Researcher: The target is a DUF600 family protein from Thalassolituus maritimus.

Target sequence: MVNMSLTVDQIYEKIADNIVSSIDQKWEAAFIDFLYFGDAAEYKGTYIPEDGSEKTEFKVGYKNYKLLKELNLLTSTTQEPWNHARYVLSHNGEFSVTFEWDQDLTDEIEANS

Starting minibinder: GPYYLFRDDDPEPVPVEPLEYSPYRRLTITYRMEPVDGVDRYGNPKRLRIVELLGVTREYRPRRRRQ

Predicted structure:
Amino acid sequence: MVNMSLTVDQIYEKIADNIVSSIDQKWEAAFIDFLYFGDAAEYKGTYIPEDGSEKTEFKVGYKNYKLLKELNLLTSTTQEPWNHARYVLSHNGEFSVTFEWDQDLTDEIEANS
Amino acid sequence: GPYYLFRDDDPEPVPVEPLEYSPYRRLTITYRMEPVDGVDRYGNPKRLRIVELLGVTREYRPRRRRQ
């Protein structure tokens, strides 16, 4: 049997590849901030240019939205849910992801539904 | 700058004001990646692959309900 599903590690790698392909200059670090609502999400992508200029936006395309949604389905559980993820990719290859749960956000969404 | 909203059935992003959040739980996972396909025309690694898990940190706070 051949498993064609992405693993969590493969998702992280594809997000990194998409970040690199989206930035048109030498950079020190890149960031994605992702707030997930179930059938929608808010996000922002920024990077720090190596030349010392200010933090700059890059487009986090629809492909990254789909990858982050799949990541939520694979990793967000009733015992350890998350609705906010922050990714940091540094030019030396270090990658970190921070998952957070914000109950006040969830309560606001439920109250308005 | 603004955050961008995506929906499942509409790939066109819409600019929105960022939502305020106050997390109760936090999990941080850190990896080392290595380049596997050289550099792009700017000198950035073109493709990165995970080679090592560096650390996992968890932080949990009791949830408080307001009346």
């Amino acid at each position: 049997m051949v498993n064609m599903s992405l693993t969590v590690d493969q998702i992280y790698e594809k997000i990194a590849d998409n970040i690199v392909s989206s930035i048109d200059q030498k950079w020190e670090a890149a960031f994605i901030d992702f707030l997930y609502f179930g059938d929608a999400a808010e996000y922002k992508g920024t990077y720090i240019p190596e030349d010392g200029s200010e933090k700059t936006e890059f487009k986090v395309g629809y492909k990254n939205y789909k990858l982050l949604k799949e990541l939520n389905l694979l990793t967000s559980t009733t015992q350890e849910p998350w609705n906010h993820a922050r990714y940091v990719l540094s030019h030396n290859g270090e990658f970190s992801v921070t998952f957070e749960w914000d109950q006040d956000l969830t309560d606001e969404i439920e109250a308005n539904s | 700058g603004p955050y961008y909203l995506f929906r499942d059935d509409d790939p066109e992003p819409v600019p929105v004001e960022p939502l305020e959040y106050s997390p109760y739980r936090r999990l941080t996972i850190t990896y080392r990646m290595e380049p596997v396909d050289g550099v792009d025309r700017y000198g950035n690694p073109k493709r990165l692959r995970i080679v090592e898990l560096l650390g996992v940190t968890r932080e949990y706070r009791p949830r408080r309900r307001r009346q």

All structures and binding outcomes here are computed predictions, which only experiments could confirm.

The first mutant changes D to S at position 8 and L to P at position 27. Binder D8 contacts target D39, Y62, Y65 and K69, while binder L27 pairs backbones with target F99. Does binding rise?

Modeller: No, it is predicted to fall. Binder S8 keeps only target D39, and binder Y24 loses its backbone bond to target W101. Proline may distort its strand, but neither mutation is isolated.

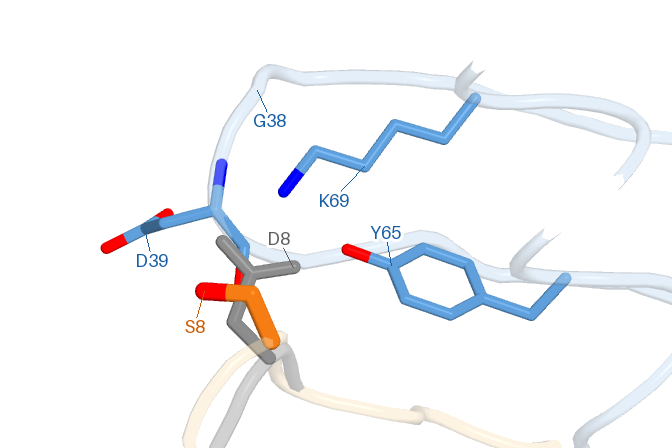
D to S at position 8, with the old side chain gray, the new one orange and target D39, Y65 and K69 blue. Each close-up shows one of several predicted models, with close polar atoms joined by dashes; the text counts only contacts that most of the models share.

Researcher: Binder L19, in a loop, rests against target F37 and E42. Is L to V at position 19 an improvement?

Modeller: No, it's predicted to be on par. Valine only grazes those residues, suggesting leucine's contacts contribute little. The starting design remains the template, the best so far.

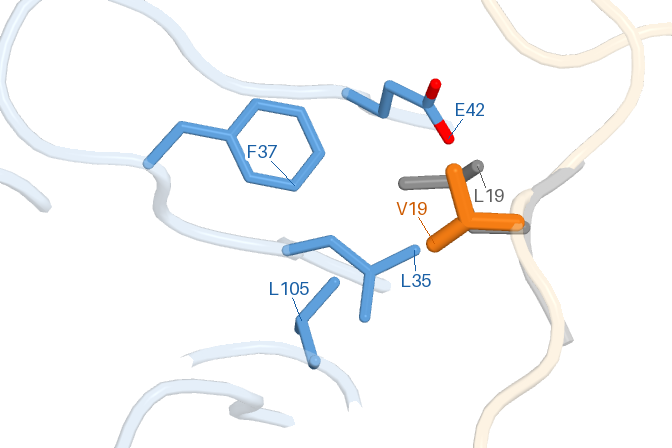
L to V at position 19, near target L35, F37, E42 and L105.

Researcher: Binder Y24, in the third strand, pairs with target W101 and touches D102, Q103 and D104. What is expected from Y to E at position 24?

Modeller: Probably improved binding, and this becomes the template. Glutamate keeps the pairing and hydrogen-bonds to the backbone of target Q103, which may outweigh repulsion from nearby D102.

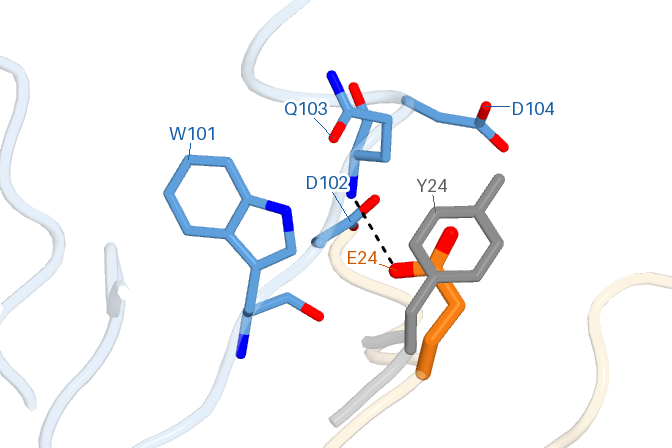
Y to E at position 24, beside target W101 through D104.

Researcher: Binder L5, in the first strand, touches target F37 and A41. Does binding rise after L to M at position 5?

Modeller: No, predicted binding stays flat, so leucine remains. Methionine meets target F37 and E42, apparently an even exchange of nonpolar side chains.

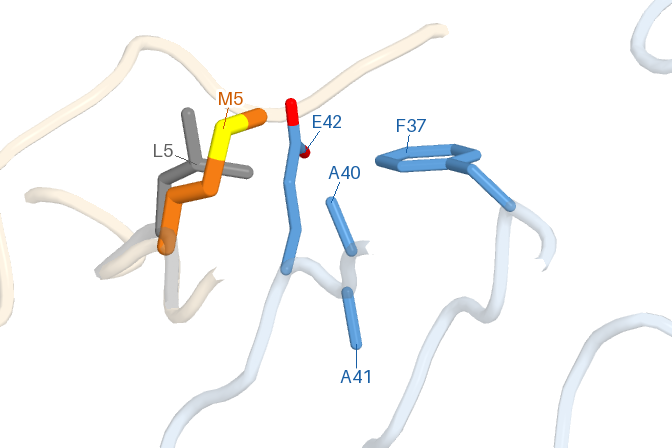
L to M at position 5, near target F37, A41 and E42.

Researcher: Binder L19 now touches target L35, F37 and E42. Does L to R at position 19 improve on the template?

Modeller: Yes, a predicted improvement, and it is carried forward. Arginine keeps those contacts and adds salt bridges to target E42 and E108. Its long stem and positive tip probably suit this mixed nonpolar and acidic patch.

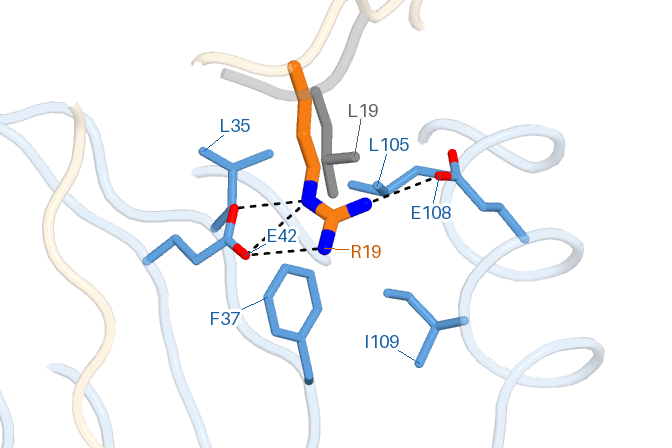
L to R at position 19, among target L35, F37, E42 and E108.

Researcher: Binder F6 pairs with target A41 and lies against Y43, G61, Y62 and Y65; binder Y42, in a loop, touches target D24 and Q25. What should F to P at position 6 with Y to A at position 42 do?

Modeller: Predicted binding diminishes. The binder shifts, its P6 has no stable contact, and its A42 keeps only target Q25. Proline lacks the backbone hydrogen used in strand pairing, a plausible cause, though either mutation could contribute.

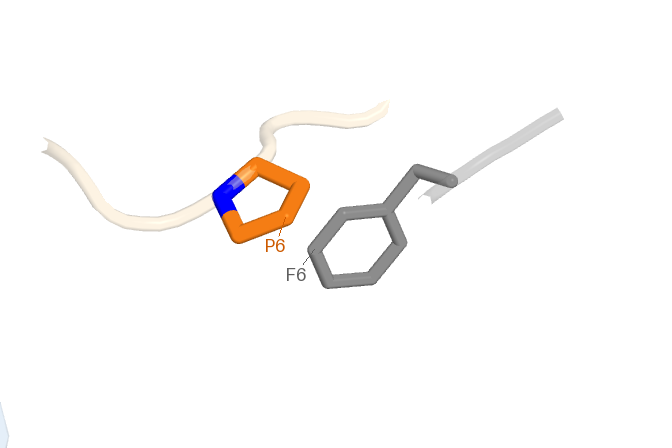
F to P at position 6, with the old binder overlaid on the new pose and no target residue close enough to draw.

Researcher: Binder D8 contacts target D39, Y65 and K69, and binder L54, in the fourth strand, touches target E94. Does binding rise after D to S at position 8 plus L to A at position 54?

Modeller: No, it is computed to stay flat, and neither is kept. Contacts with target Y65, K69 and E94 go, so they seem dispensable. That points toward proline as the first mutant's problem.

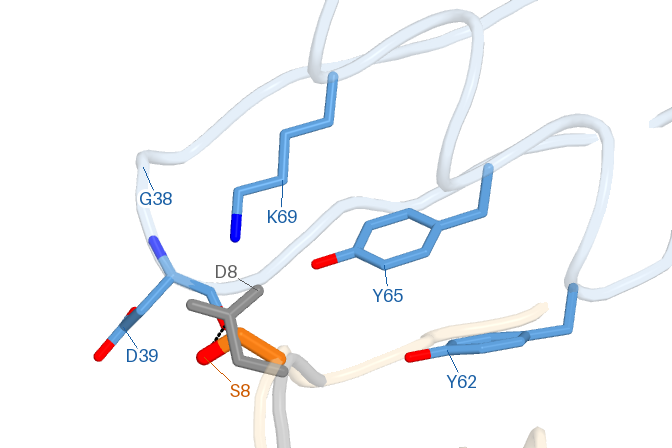
D to S at position 8, near target D39, Y62, Y65 and K69.

Researcher: Binder L48, in the fourth strand, touches target A16 and L89, and its backbone bonds to target D17. Is L to W at position 48 an improvement?

Modeller: No, it's modelled as on par, so the template stands. Tryptophan also reaches target H91, N92 and G93, and binder R47 gains a salt bridge to target D17. Losing the backbone bond and binder L54's contact may offset this.

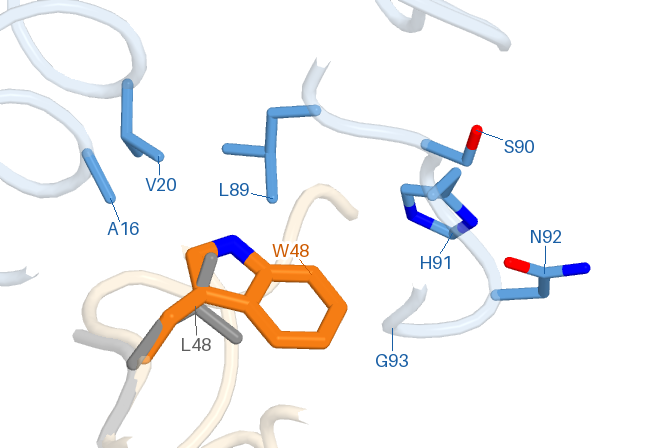
L to W at position 48, near target A16, L89 and H91.

Researcher: Binder L27 now has just its backbone pairing with target F99. What is expected from L to F at position 27?

Modeller: Probably diminished binding. The pairing survives and the ring settles against target F99, so the contacts don't explain the predicted drop.

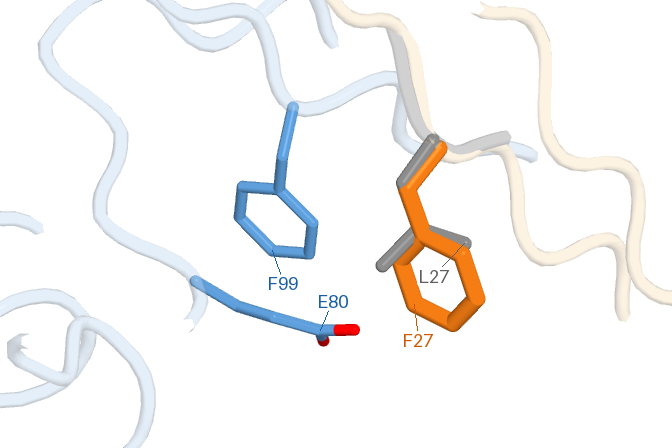
L to F at position 27, beside target E80 and F99.

Researcher: Binder D8 forms a salt bridge with target K69, as binder R58 does with target E80. Does binding rise after D to L at position 8 and R to H at position 58?

Modeller: No, it falls in the prediction. Both bridges vanish, as do hydrogen bonds to target Y65 and Q103. Since serine seems tolerated at position 8, the cost may come from losing arginine or placing leucine in polar surroundings.

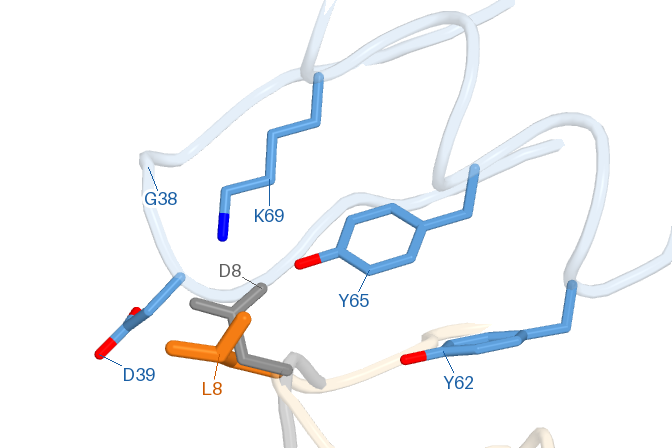
D to L at position 8, near target D39, Y65 and K69.

Researcher: Binder M33, in the third strand, nestles among target Y12, E13, A16 and F95 and pairs with G93. Is M to Q at position 33 an improvement?

Modeller: No, it's a large predicted step backward. The binder cannot be placed reliably, so its new contacts are unknown. A polar amide probably suits this largely nonpolar pocket poorly.

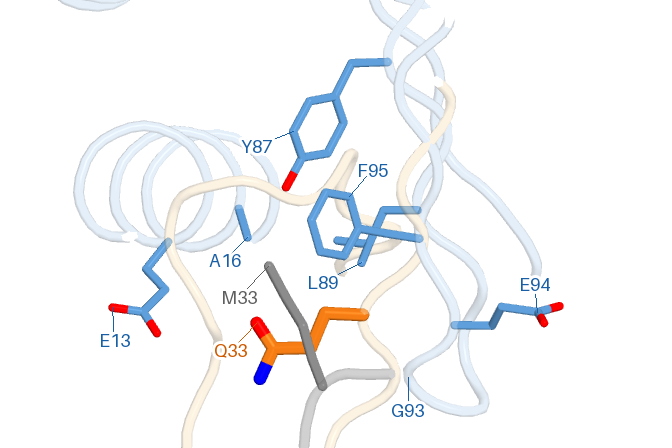
M to Q at position 33, overlaid on the earlier pose near target E13, A16 and F95.

Researcher: The backbone of binder S22, in a loop, bonds to target D102. What should S to N at position 22 do?

Modeller: Binding is expected to be unchanged, and serine stays. Asparagine makes the same bond, presumably because it needs no particular binder side chain.

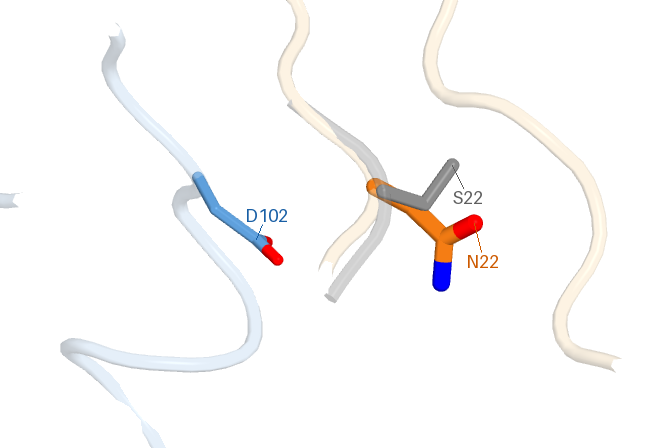
S to N at position 22, beside target D102.

Researcher: Binder E24 bonds to target W101 and Q103, while binder R41, in a loop, has no lasting contact. Does binding rise after E to Y at position 24 with R to E at position 41?

Modeller: No, predicted binding falls. Tyrosine keeps only the pairing with target W101, and binder E41 finds no partner. This fits the earlier preference for glutamate at position 24, though the charge reversal may also matter.

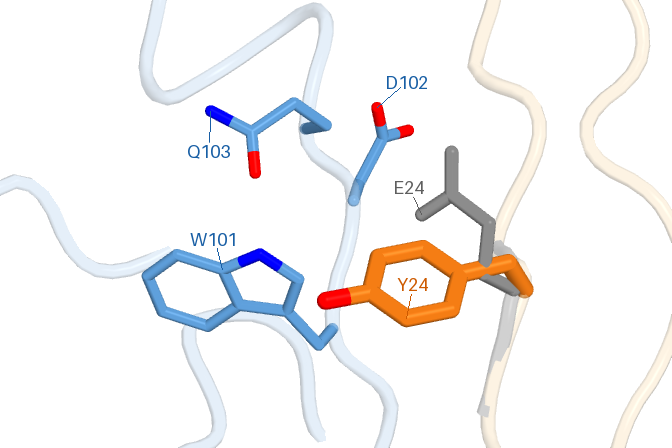
E to Y at position 24, beside target W101, D102 and Q103.

Researcher: Binder Y4 pairs backbones with target Y43. Does Y to D at position 4 improve on the template?

Modeller: No, it's a predicted step backward. The pairing disappears, and binder G1 and F6 lose contacts too. Aspartate is a poor strand former and may loosen the first strand.

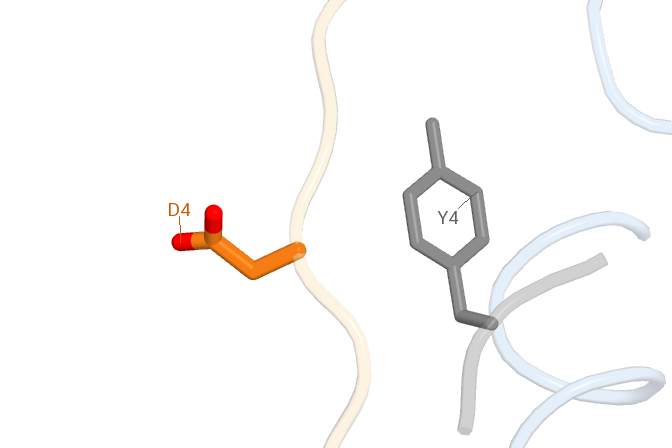
Y to D at position 4, with the old binder overlaid on the new pose and no target residue within drawing range.

Researcher: Binder E24 bonds to target W101 and Q103, and binder Y42 leans on target D24 and Q25. What is expected from E to N at position 24 with Y to N at position 42?

Modeller: Probably diminished binding. Binder N24 keeps both bonds, and binder N42 hydrogen-bonds to target D24 while still touching Q25. The lost charge or the lost ring could be responsible; the contacts don't settle it.

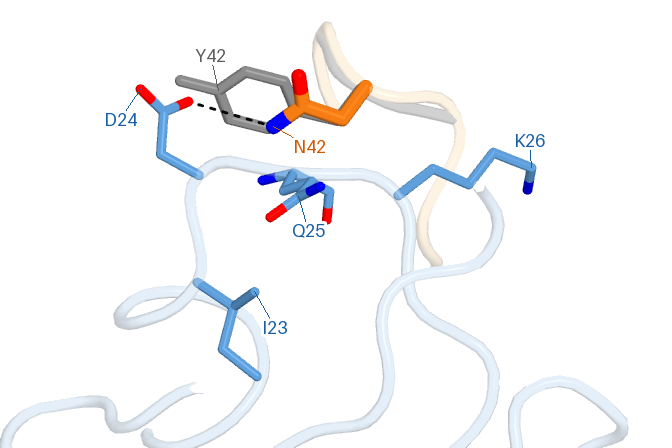
Y to N at position 42, beside target I23 through K26.

Researcher: Binder F6 lies against target Y43, G61, Y62 and Y65. Does binding rise after F to Y at position 6?

Modeller: No, modelled binding stays flat, and the template is unchanged. Tyrosine has the same neighbours, so its hydroxyl seems to add little.

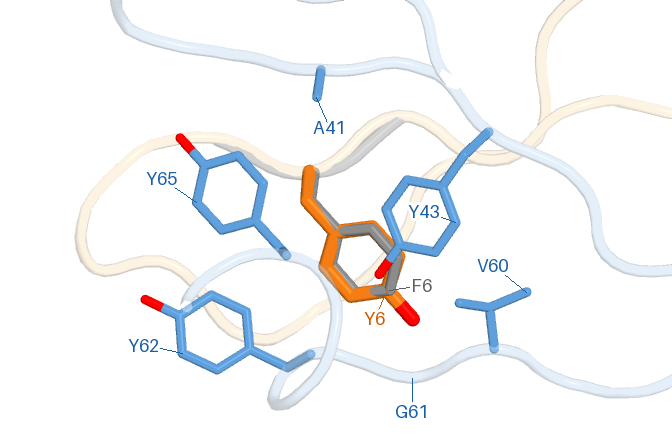
F to Y at position 6, among target Y43, Y62 and Y65.

Researcher: Binder E24 bonds to target W101 and Q103, close to acidic D102. Is E to K at position 24 an improvement?

Modeller: No, it's computed to be a step backward. Lysine merely brushes target W101, and binder S22 loses its bond to target D102. The lost hydrogen bonds probably outweigh any relief of repulsion.

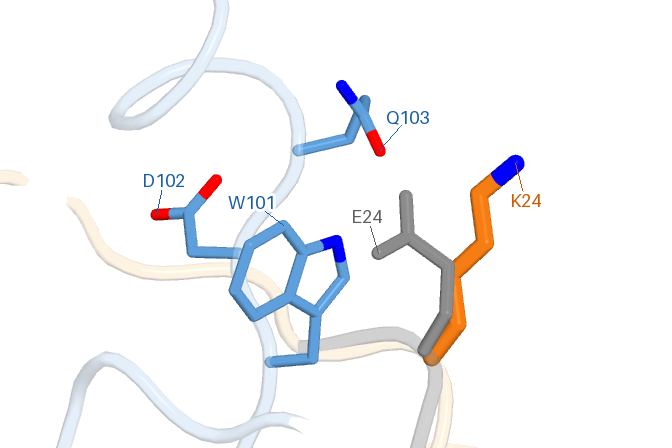
E to K at position 24, beside target W101, D102 and Q103.

Researcher: Binder F6 touches target Y43, G61, Y62 and Y65, and binder L48 touches target A16 and L89. What should F to L at position 6 with L to W at position 48 do?

Modeller: Binding is expected to improve, and both join the template. Leucine keeps the backbone pairing and the tyrosine contacts, while tryptophan extends to target H91 and G93. Tryptophan alone is about neutral, so leucine may fit better, either independently or together with it.

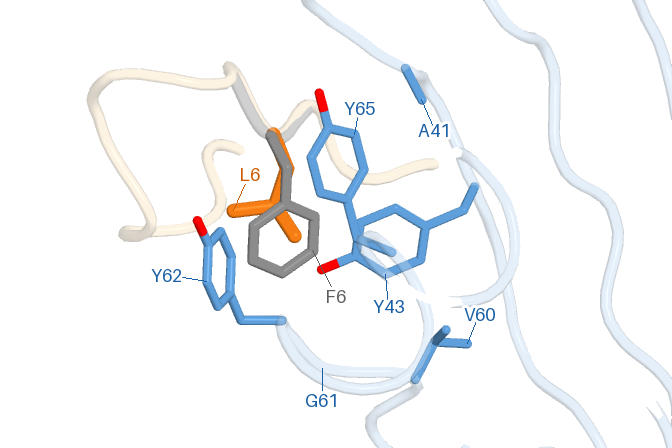
F to L at position 6, among target A41, Y43, Y62 and Y65.

Researcher: Binder E24 still bonds to target W101 and Q103. Does binding rise after E to R at position 24?

Modeller: No, it is predicted to fall. Arginine keeps the pairing and touches target Q103, but the hydrogen bond there is gone, and binder R63 loses contact with that residue. Those losses may explain the drop.

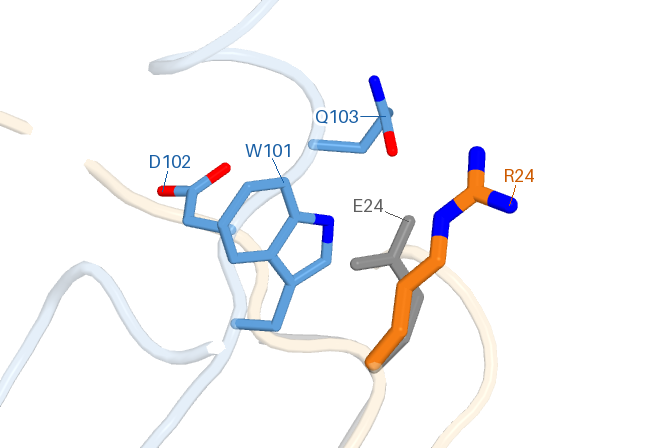
E to R at position 24, beside target W101, D102 and Q103.

Researcher: Which design is best overall?

Modeller: The current template, predicted to bind far better than the start. It carries F to L at position 6, L to R at position 19, Y to E at position 24 and L to W at position 48.

Final sequence: GPYYLLRDDDPEPVPVEPREYSPERRLTITYRMEPVDGVDRYGNPKRWRIVELLGVTREYRPRRRRQ

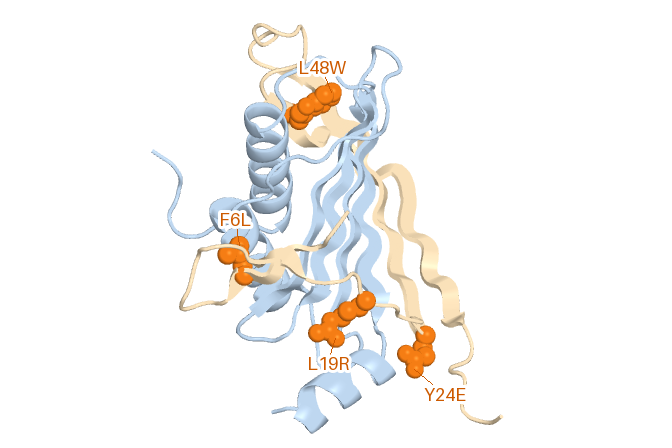
The final complex, with the target pale blue, the binder pale orange and side chains that differ from the start as orange spheres.

Researcher: What does this target want from a binder?

Modeller: The predictions favor strand pairing along two stretches: binder positions 4 and 6 with target Y43 and A41, and the binder's third strand with target G93 through W101. Nonpolar side chains accompany both. Methionine at binder position 33 meets target Y12 and F95, and leucine at 6 sits among the target's tyrosines, favored in combination with tryptophan at 48.

They also favor arginine at binder position 19, reaching target E42 and E108, and glutamate at 24, bonding to the backbone of target Q103. Nearby charge alone is a poor guide, since lysine and arginine at 24 both lower predicted binding despite target D102.

The predictions argue against glutamine at binder position 33 most strongly, and also against aspartate at 4 and phenylalanine at 27. Prolines in the pairing strands and replacements of binder Y42 or R58 look risky too, though that evidence comes only from double mutants.